The target is an ESX-1 secretion-associated protein from Nocardia, or possibly one domain of it.

Target sequence: MAEKFEVDPDEFRKAAGKTAHVGDRISTAVSNLSAAIAGRGAPWGDDKMGNQFANGPGGSDGYLSSRKNLIDGTTGMGTTFKDTATAQRKVADQLQTELDKRNGDSFKK

Starting minibinder: MKKDEVKKALKIRYRGYKRSKEKFEKKLKKTSNKETREEVEDHIKVLEIILDDLADEIEELEND

The two are predicted to dock like this:
Amino acid sequence: MAEKFEVDPDEFRKAAGKTAHVGDRISTAVSNLSAAIAGRGAPWGDDKMGNQFANGPGGSDGYLSSRKNLIDGTTGMGTTFKDTATAQRKVADQLQTELDKRNGDSFKK
Amino acid sequence: MKKDEVKKALKIRYRGYKRSKEKFEKKLKKTSNKETREEVEDHIKVLEIILDDLADEIEELEND
């Protein structure tokens, strides 16, 4: 029962699972976008309207800059969530080891 | 980094992604080329996933 312990390794494992799932969703979303980009190329074209879409009317705030920022920032966020999940699992493993030591000794308690 | 600082950072990221989504929703209304629309739609789908996940994370921190 989780209520018998101040800290419960299974709660850390549950949190890690949720965090890893978020990381996987984000990484998959970026991967799907990258694949679609590779397949499309530049459908907006290179005329005046296409150039304004891609690069922005003032040369900034265009789609390509936003796309790069999304891919780069989101890839980093996906990695952060996955690293967090790994850390949470390490904590759960450490706590489980301590609980197993207590339970092995505590049958005399 | 403290829990309040993490929550504040997530909210700042959330607002940034939400503004980006709104911007591209407006662009979509002005875009008629089918493949360009698909590109913008795929971009918006990624933003929606991020926004949903950030909202869930922020809510968990508010409930801790």

All structures and outcomes here come from computational prediction, and none was measured in an assay.

The first step was p.Glu35Asp, in the binder's second helix, where the glutamate lay against target Pro43. Its predicted effect was to leave binding about as it was. Aspartate kept the same contact, so the extra length seemed unnecessary. The starting sequence remained the working design.

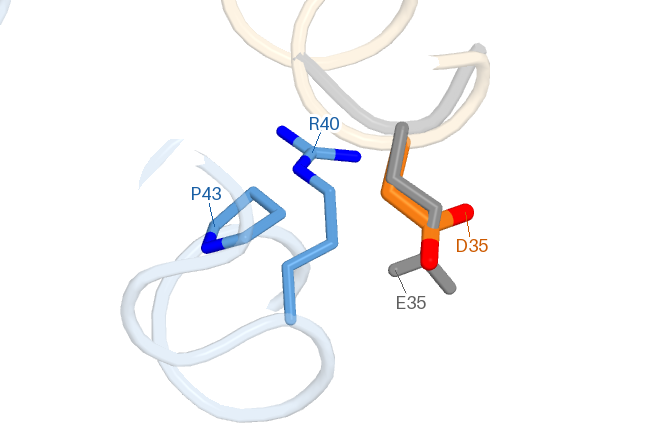
The p.Glu35Asp site near target Arg40 and Pro43, with the old side chain gray, the new one orange and target residues blue. Throughout, dashed lines are the polar contacts of just the one model drawn; a bond that most other predictions lack is treated as absent in the text.

Next, p.Ser20Lys replaced a first-helix serine that had no steady contact with the target. It yielded a binder predicted to be tighter, and was kept. Lysine hydrogen-bonded to target Asn69, probably because it could span a gap that serine could not. Other contacts shifted too: binder Phe24 gained target Leu70, while binder Glu39 lost its salt bridge to target Arg40.

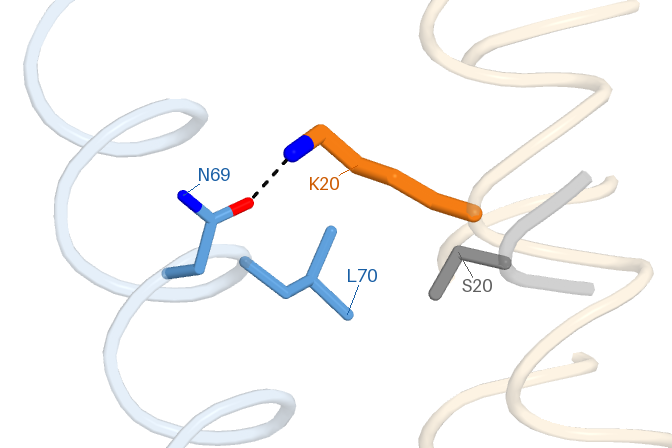
The p.Ser20Lys site with target Asn69 and Leu70.

Further along that helix, p.Lys27His changed a lysine that touched target Gly62 and Tyr63 and hydrogen-bonded to the Asp61 backbone. After this mutation, the predicted affinity was higher, and it joined the working design. Histidine gave up the Asp61 bond but kept the other contacts, adding target Phe53 and a hydrogen bond to Ser66. A polar ring plausibly suits this mix of aromatic and hydroxyl groups.

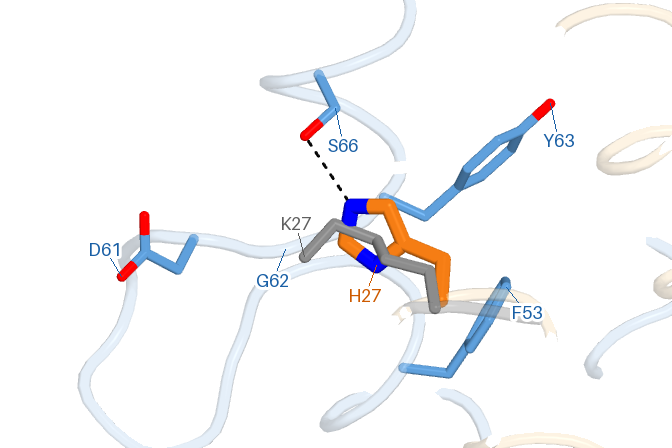
The p.Lys27His site with target Phe53, Asp61, Gly62, Tyr63 and Ser66.

The following step combined p.Arg13Ala, p.His27Leu and p.His43Gln. In the first helix, Arg13 rested on target Met77 and His27 made the contacts just described. In the second, His43 touched target Leu33, Ile37, Tyr63, Arg67 and Leu70, hydrogen-bonding to Tyr63. The complex was predicted to form far less readily, so the set was dropped. Alanine hardly reached Met77, leucine lost Gly62 and the Ser66 bond, and glutamine lost Ile37. Any of these losses could have contributed.

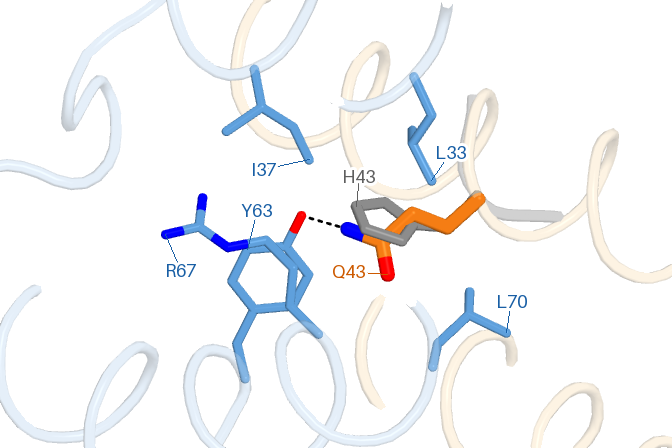
The p.His43Gln site with target Leu33, Ile37, Tyr63, Arg67 and Leu70.

Near the end of the second helix, p.Glu60Phe removed a salt bridge to target Lys18. It appeared neutral in the prediction and was not kept. The ring lay against that same lysine, perhaps offsetting the lost charge pair.

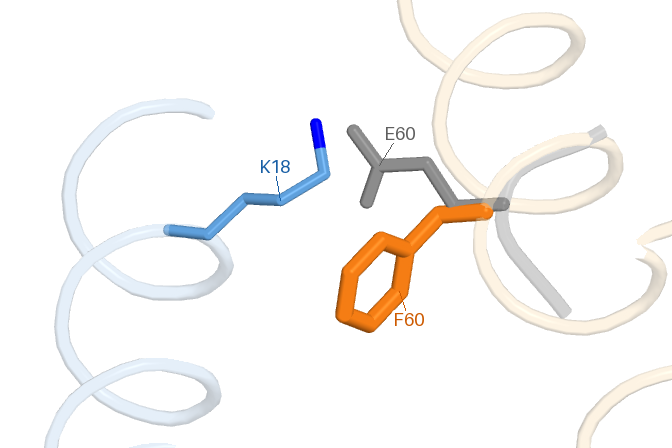
The p.Glu60Phe site with target Lys18.

Then p.Glu39Asp shortened a second-helix glutamate that touched target Ile37 and Arg40, hydrogen-bonded to Tyr63 and paired with Arg67. For this variant, the modelled interface bound about the same, and the working design stood. Aspartate formed salt bridges with both arginines and still bonded to Tyr63, but lost Ile37. Binder His43 gained a bond to target Arg67 while losing its packing against Tyr63. The gains and losses may have cancelled.

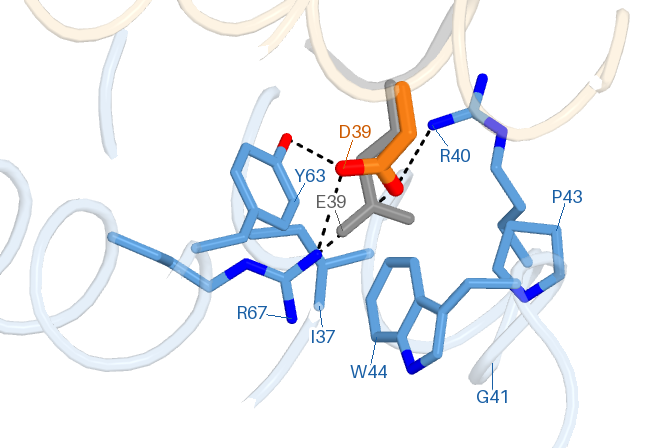
The p.Glu39Asp site with target residues including Arg40, Tyr63 and Arg67.

With p.Glu60Trp, the glutamate paired with target Lys18 was replaced again. The computed effect on binding was negligible, and glutamate stayed. Tryptophan touched target Ala15 and Lys18. With an acid and two aromatics performing alike, this edge position seemed permissive.

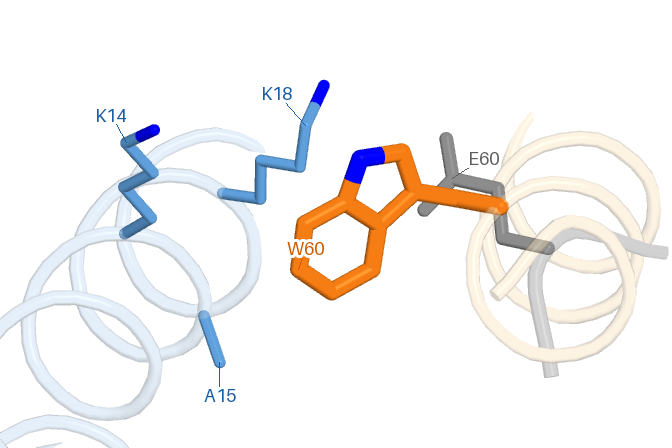
The p.Glu60Trp site with target Lys14, Ala15 and Lys18.

In the first helix, p.Phe24Glu replaced a ring nestled against target Tyr63, Ser66, Arg67 and Leu70. It yielded a binder predicted to be much looser, and was discarded. Glutamate retained only Tyr63, and binder Tyr17 lost contact with target Thr74. The likely cause was exchanging a broad nonpolar surface for a charge that is costly to bury.

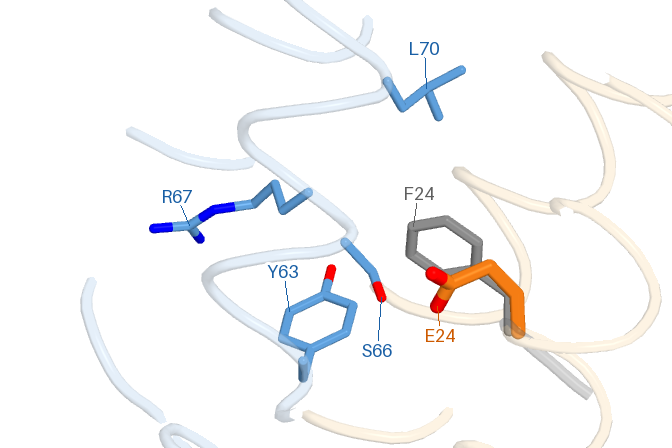
The p.Phe24Glu site with target Tyr63, Ser66, Arg67 and Leu70.

At the binder's N-terminus, p.Lys2Arg changed a residue with no lasting target contact. Afterwards, the predicted affinity was essentially the same, so lysine stayed. Arginine found no steady partner either, as might be expected of a conservative swap outside the interface.

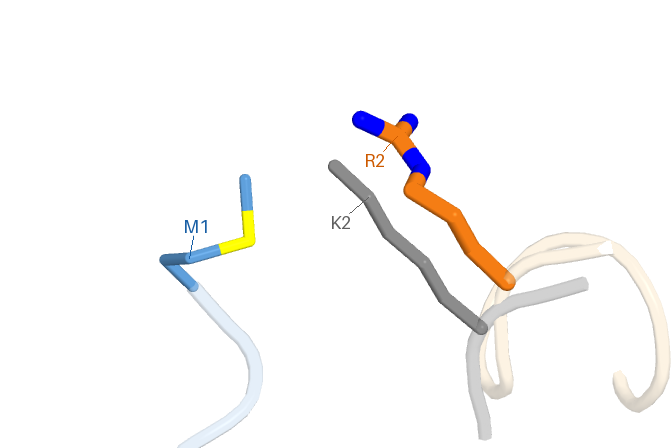
The p.Lys2Arg site with target Met1.

The next step brought p.Arg13Asn, p.Phe24His and p.Asp53Ala. Arg13 lay on target Met77, Phe24 sat in its patch around target Tyr63, and second-helix Asp53 paired with target Arg25. Upon these mutations, the modelled complex formed much less readily, and none was kept. Asparagine still reached Met77, histidine lost Arg67, and alanine only grazed target Val22 and Arg25, although binder Asp56 took over the salt bridge. Added polarity at position 24 was a plausible cause, but it was not isolated.

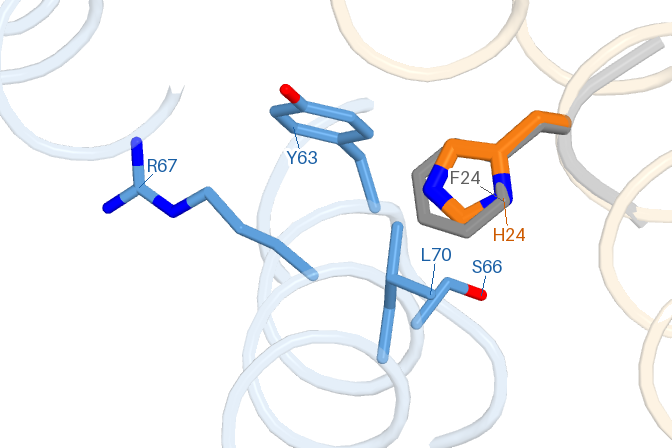
The p.Phe24His site with target Tyr63, Ser66, Arg67 and Leu70.

In the loop between the binder's helices, p.Asn33Leu removed a hydrogen bond to the backbone of target Pro43. It appeared to make little difference to predicted binding and was left out. Leucine leaned on target Trp44 instead, apparently an even trade of a polar contact for a nonpolar one.

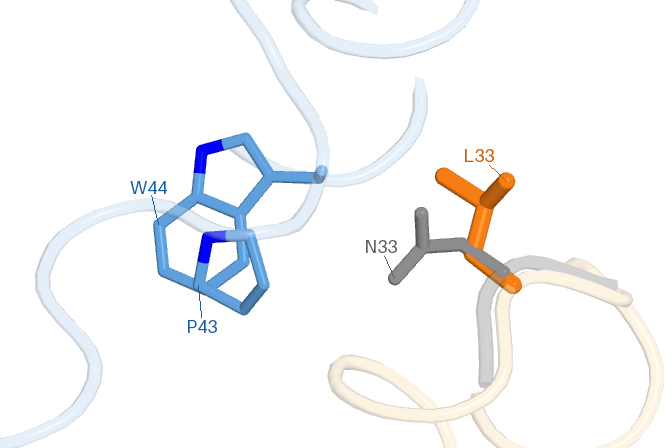
The p.Asn33Leu site with target Pro43 and Trp44.

Then came p.Arg13Thr, p.Phe24Tyr and p.Glu39Asp together, altering the residues that met target Met77, the Tyr63 and Leu70 patch, and Arg40 and Arg67, respectively. This variant's interface was predicted to bind far worse, and it was set aside. Threonine scarcely touched Met77. Tyrosine hydrogen-bonded to the backbone of target Ser66 and Arg67 but no longer packed against Arg67, and aspartate paired only with Arg40. Since p.Glu39Asp alone had been neutral, suspicion fell on the other two mutations or on the combination.

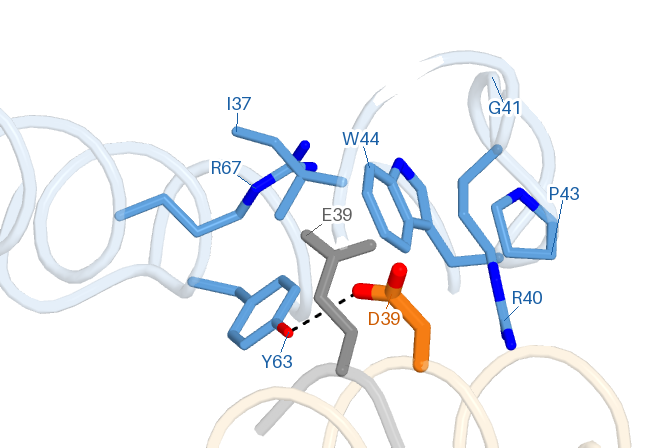
The p.Glu39Asp site in this triple variant, with target residues including Arg40, Tyr63 and Arg67.

In the second helix, p.Ile49Met replaced a residue that just brushed target Arg25. Its predicted effect was to leave binding roughly unchanged, and it was not adopted. Methionine reached target Arg25, Ile26 and Ala29, but binder Ile50 lost target Thr74, possibly cancelling the benefit.

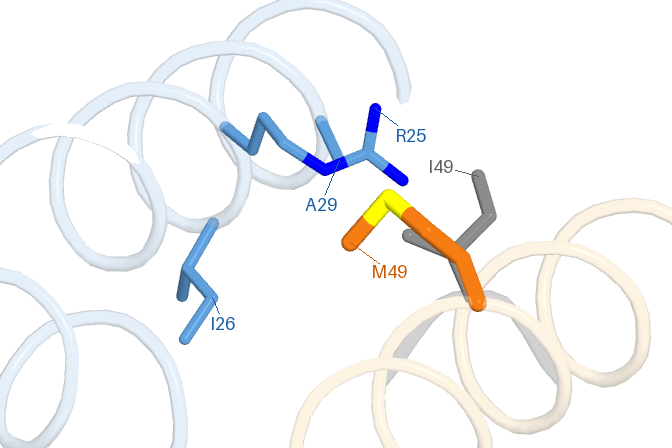
The p.Ile49Met site with target Arg25, Ile26 and Ala29.

Another step combined p.Glu39Asp, p.Leu47Ile and p.Ile50Val, all in the second helix. Glu39 paired with target Arg67, Leu47 touched target Leu70, and Ile50 touched target Thr74. Together they yielded a binder predicted to be tighter, which became the working design. Aspartate bridged target Arg40 and Arg67, isoleucine kept Leu70, and valine met target Met77 instead of Thr74. Binder His43 gained a hydrogen bond to target Arg67, and binder Val40 a backbone bond to target Tyr63. The aspartate alone had produced those same bonds without a gain, so the reshaped nonpolar pair may have helped, though no one mutation could be credited.

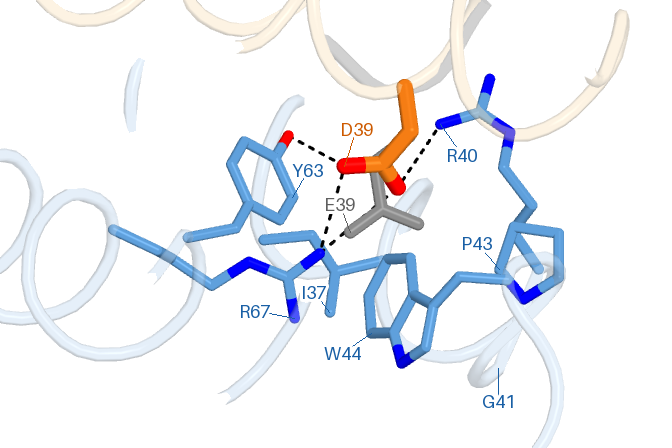
The p.Glu39Asp site in this combination, with target residues including Arg40, Tyr63 and Arg67.

Next were p.Phe24Tyr, p.Asp42Asn and p.Val46Asn. Phe24 touched target Tyr63, Ser66 and Leu70, while in the second helix Asp42 paired with target Arg40 and Val46 lay against target Ala29 and Leu33. After these mutations, the predicted affinity was far lower, and they were dropped. The model could not place the binder reliably, so no contacts could explain the result. Removing a charge and making two nonpolar sites more polar were plausible liabilities.

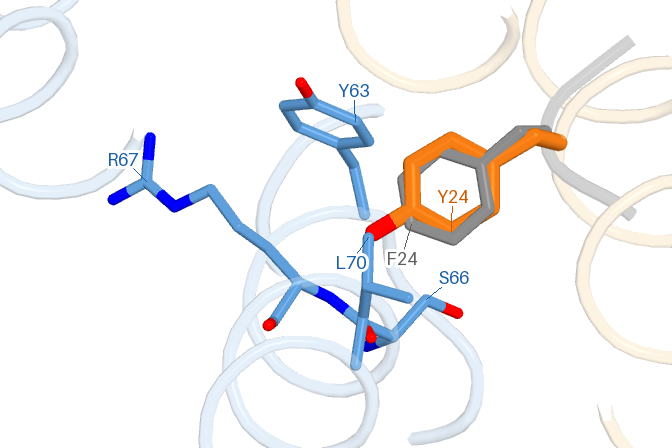
The p.Phe24Tyr site with target Tyr63, Ser66, Arg67 and Leu70.

The mutation p.His43Leu replaced a ring that touched target Leu33, Ile37, Arg67 and Leu70 and hydrogen-bonded to Tyr63 and Arg67. The complex was predicted to form less readily, so histidine stayed. Leucine touched all five residues but could make neither side-chain bond, and binder His27 and Thr36 lost target Phe53 and Trp44, respectively. Nonpolar bulk alone seemed insufficient here.

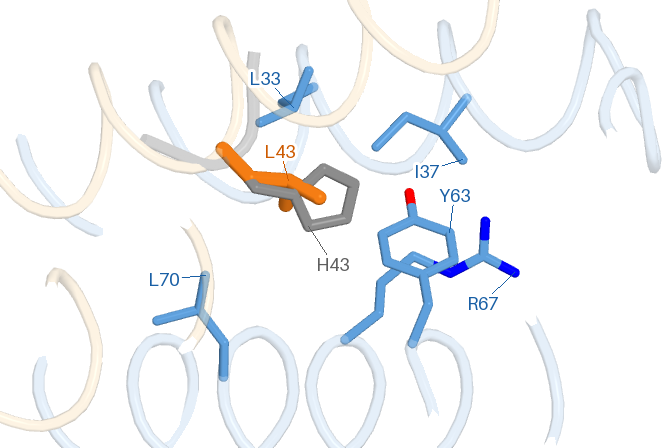
The p.His43Leu site with target Leu33, Ile37, Tyr63, Arg67 and Leu70.

A further step joined p.Phe24Trp, p.Val40Trp and p.Asp42Tyr. Phe24 and second-helix Val40 both touched target Tyr63, and Asp42 paired with target Arg40. The set appeared to compromise predicted binding severely and was not kept. No trustworthy binding geometry emerged, leaving the cause uncertain. Two tryptophans may have crowded Tyr63, and tyrosine could not supply the charge pair.

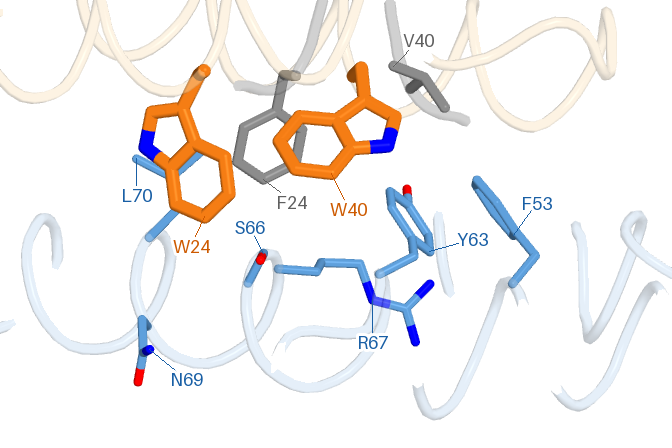
The p.Phe24Trp and p.Val40Trp sites with target Phe53, Tyr63, Ser66, Arg67, Asn69 and Leu70.

The best design overall carried p.Ser20Lys, p.Lys27His, p.Glu39Asp, p.Leu47Ile and p.Ile50Val. It was predicted to bind far better than the start, with a confidently modelled interface.

Final sequence: MKKDEVKKALKIRYRGYKRKKEKFEKHLKKTSNKETREDVEDHIKVIEIVLDDLADEIEELEND

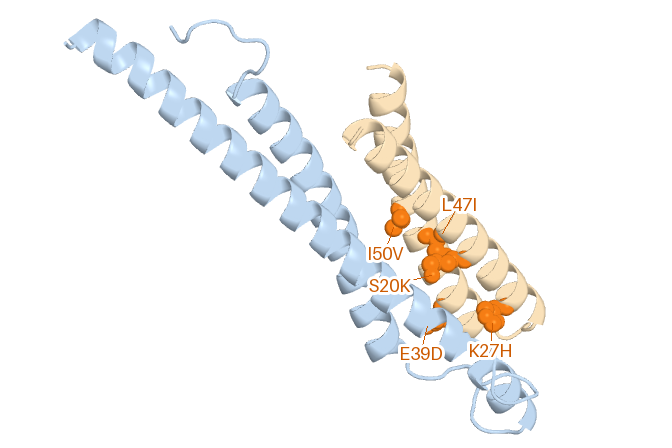
The whole final complex, with the target pale blue, the binder pale orange and side chains that differ from the start as orange spheres.

For this target, the predictions favor a binder centred on target Tyr63, Ser66, Arg67 and Leu70. That patch suited phenylalanine at binder position 24, alongside histidines at 27 and 43 that both pack and hydrogen-bond. Lysine at 20 usefully reached target Asn69. Modest nonpolar side chains at binder 46, 47 and 50 covered target Ala29, Leu33, Leu70 and Met77, with binder Arg13 and Tyr17 also meeting Met77. Acids at binder 39, 42 and 53 complemented target Arg67, Arg40 and Arg25, though their charges were never removed singly. Binder positions 2, 33, 35, 49 and 60 tolerated the substitutions tried without a predicted gain.

The predictions argue most directly against glutamate at binder position 24 and leucine at 43. They also suggest caution with other replacements of Phe24, shortening Arg13, removing the acid at 42 or 53, adding bulk at 40 or making 46 polar, although those changes were only seen in combinations.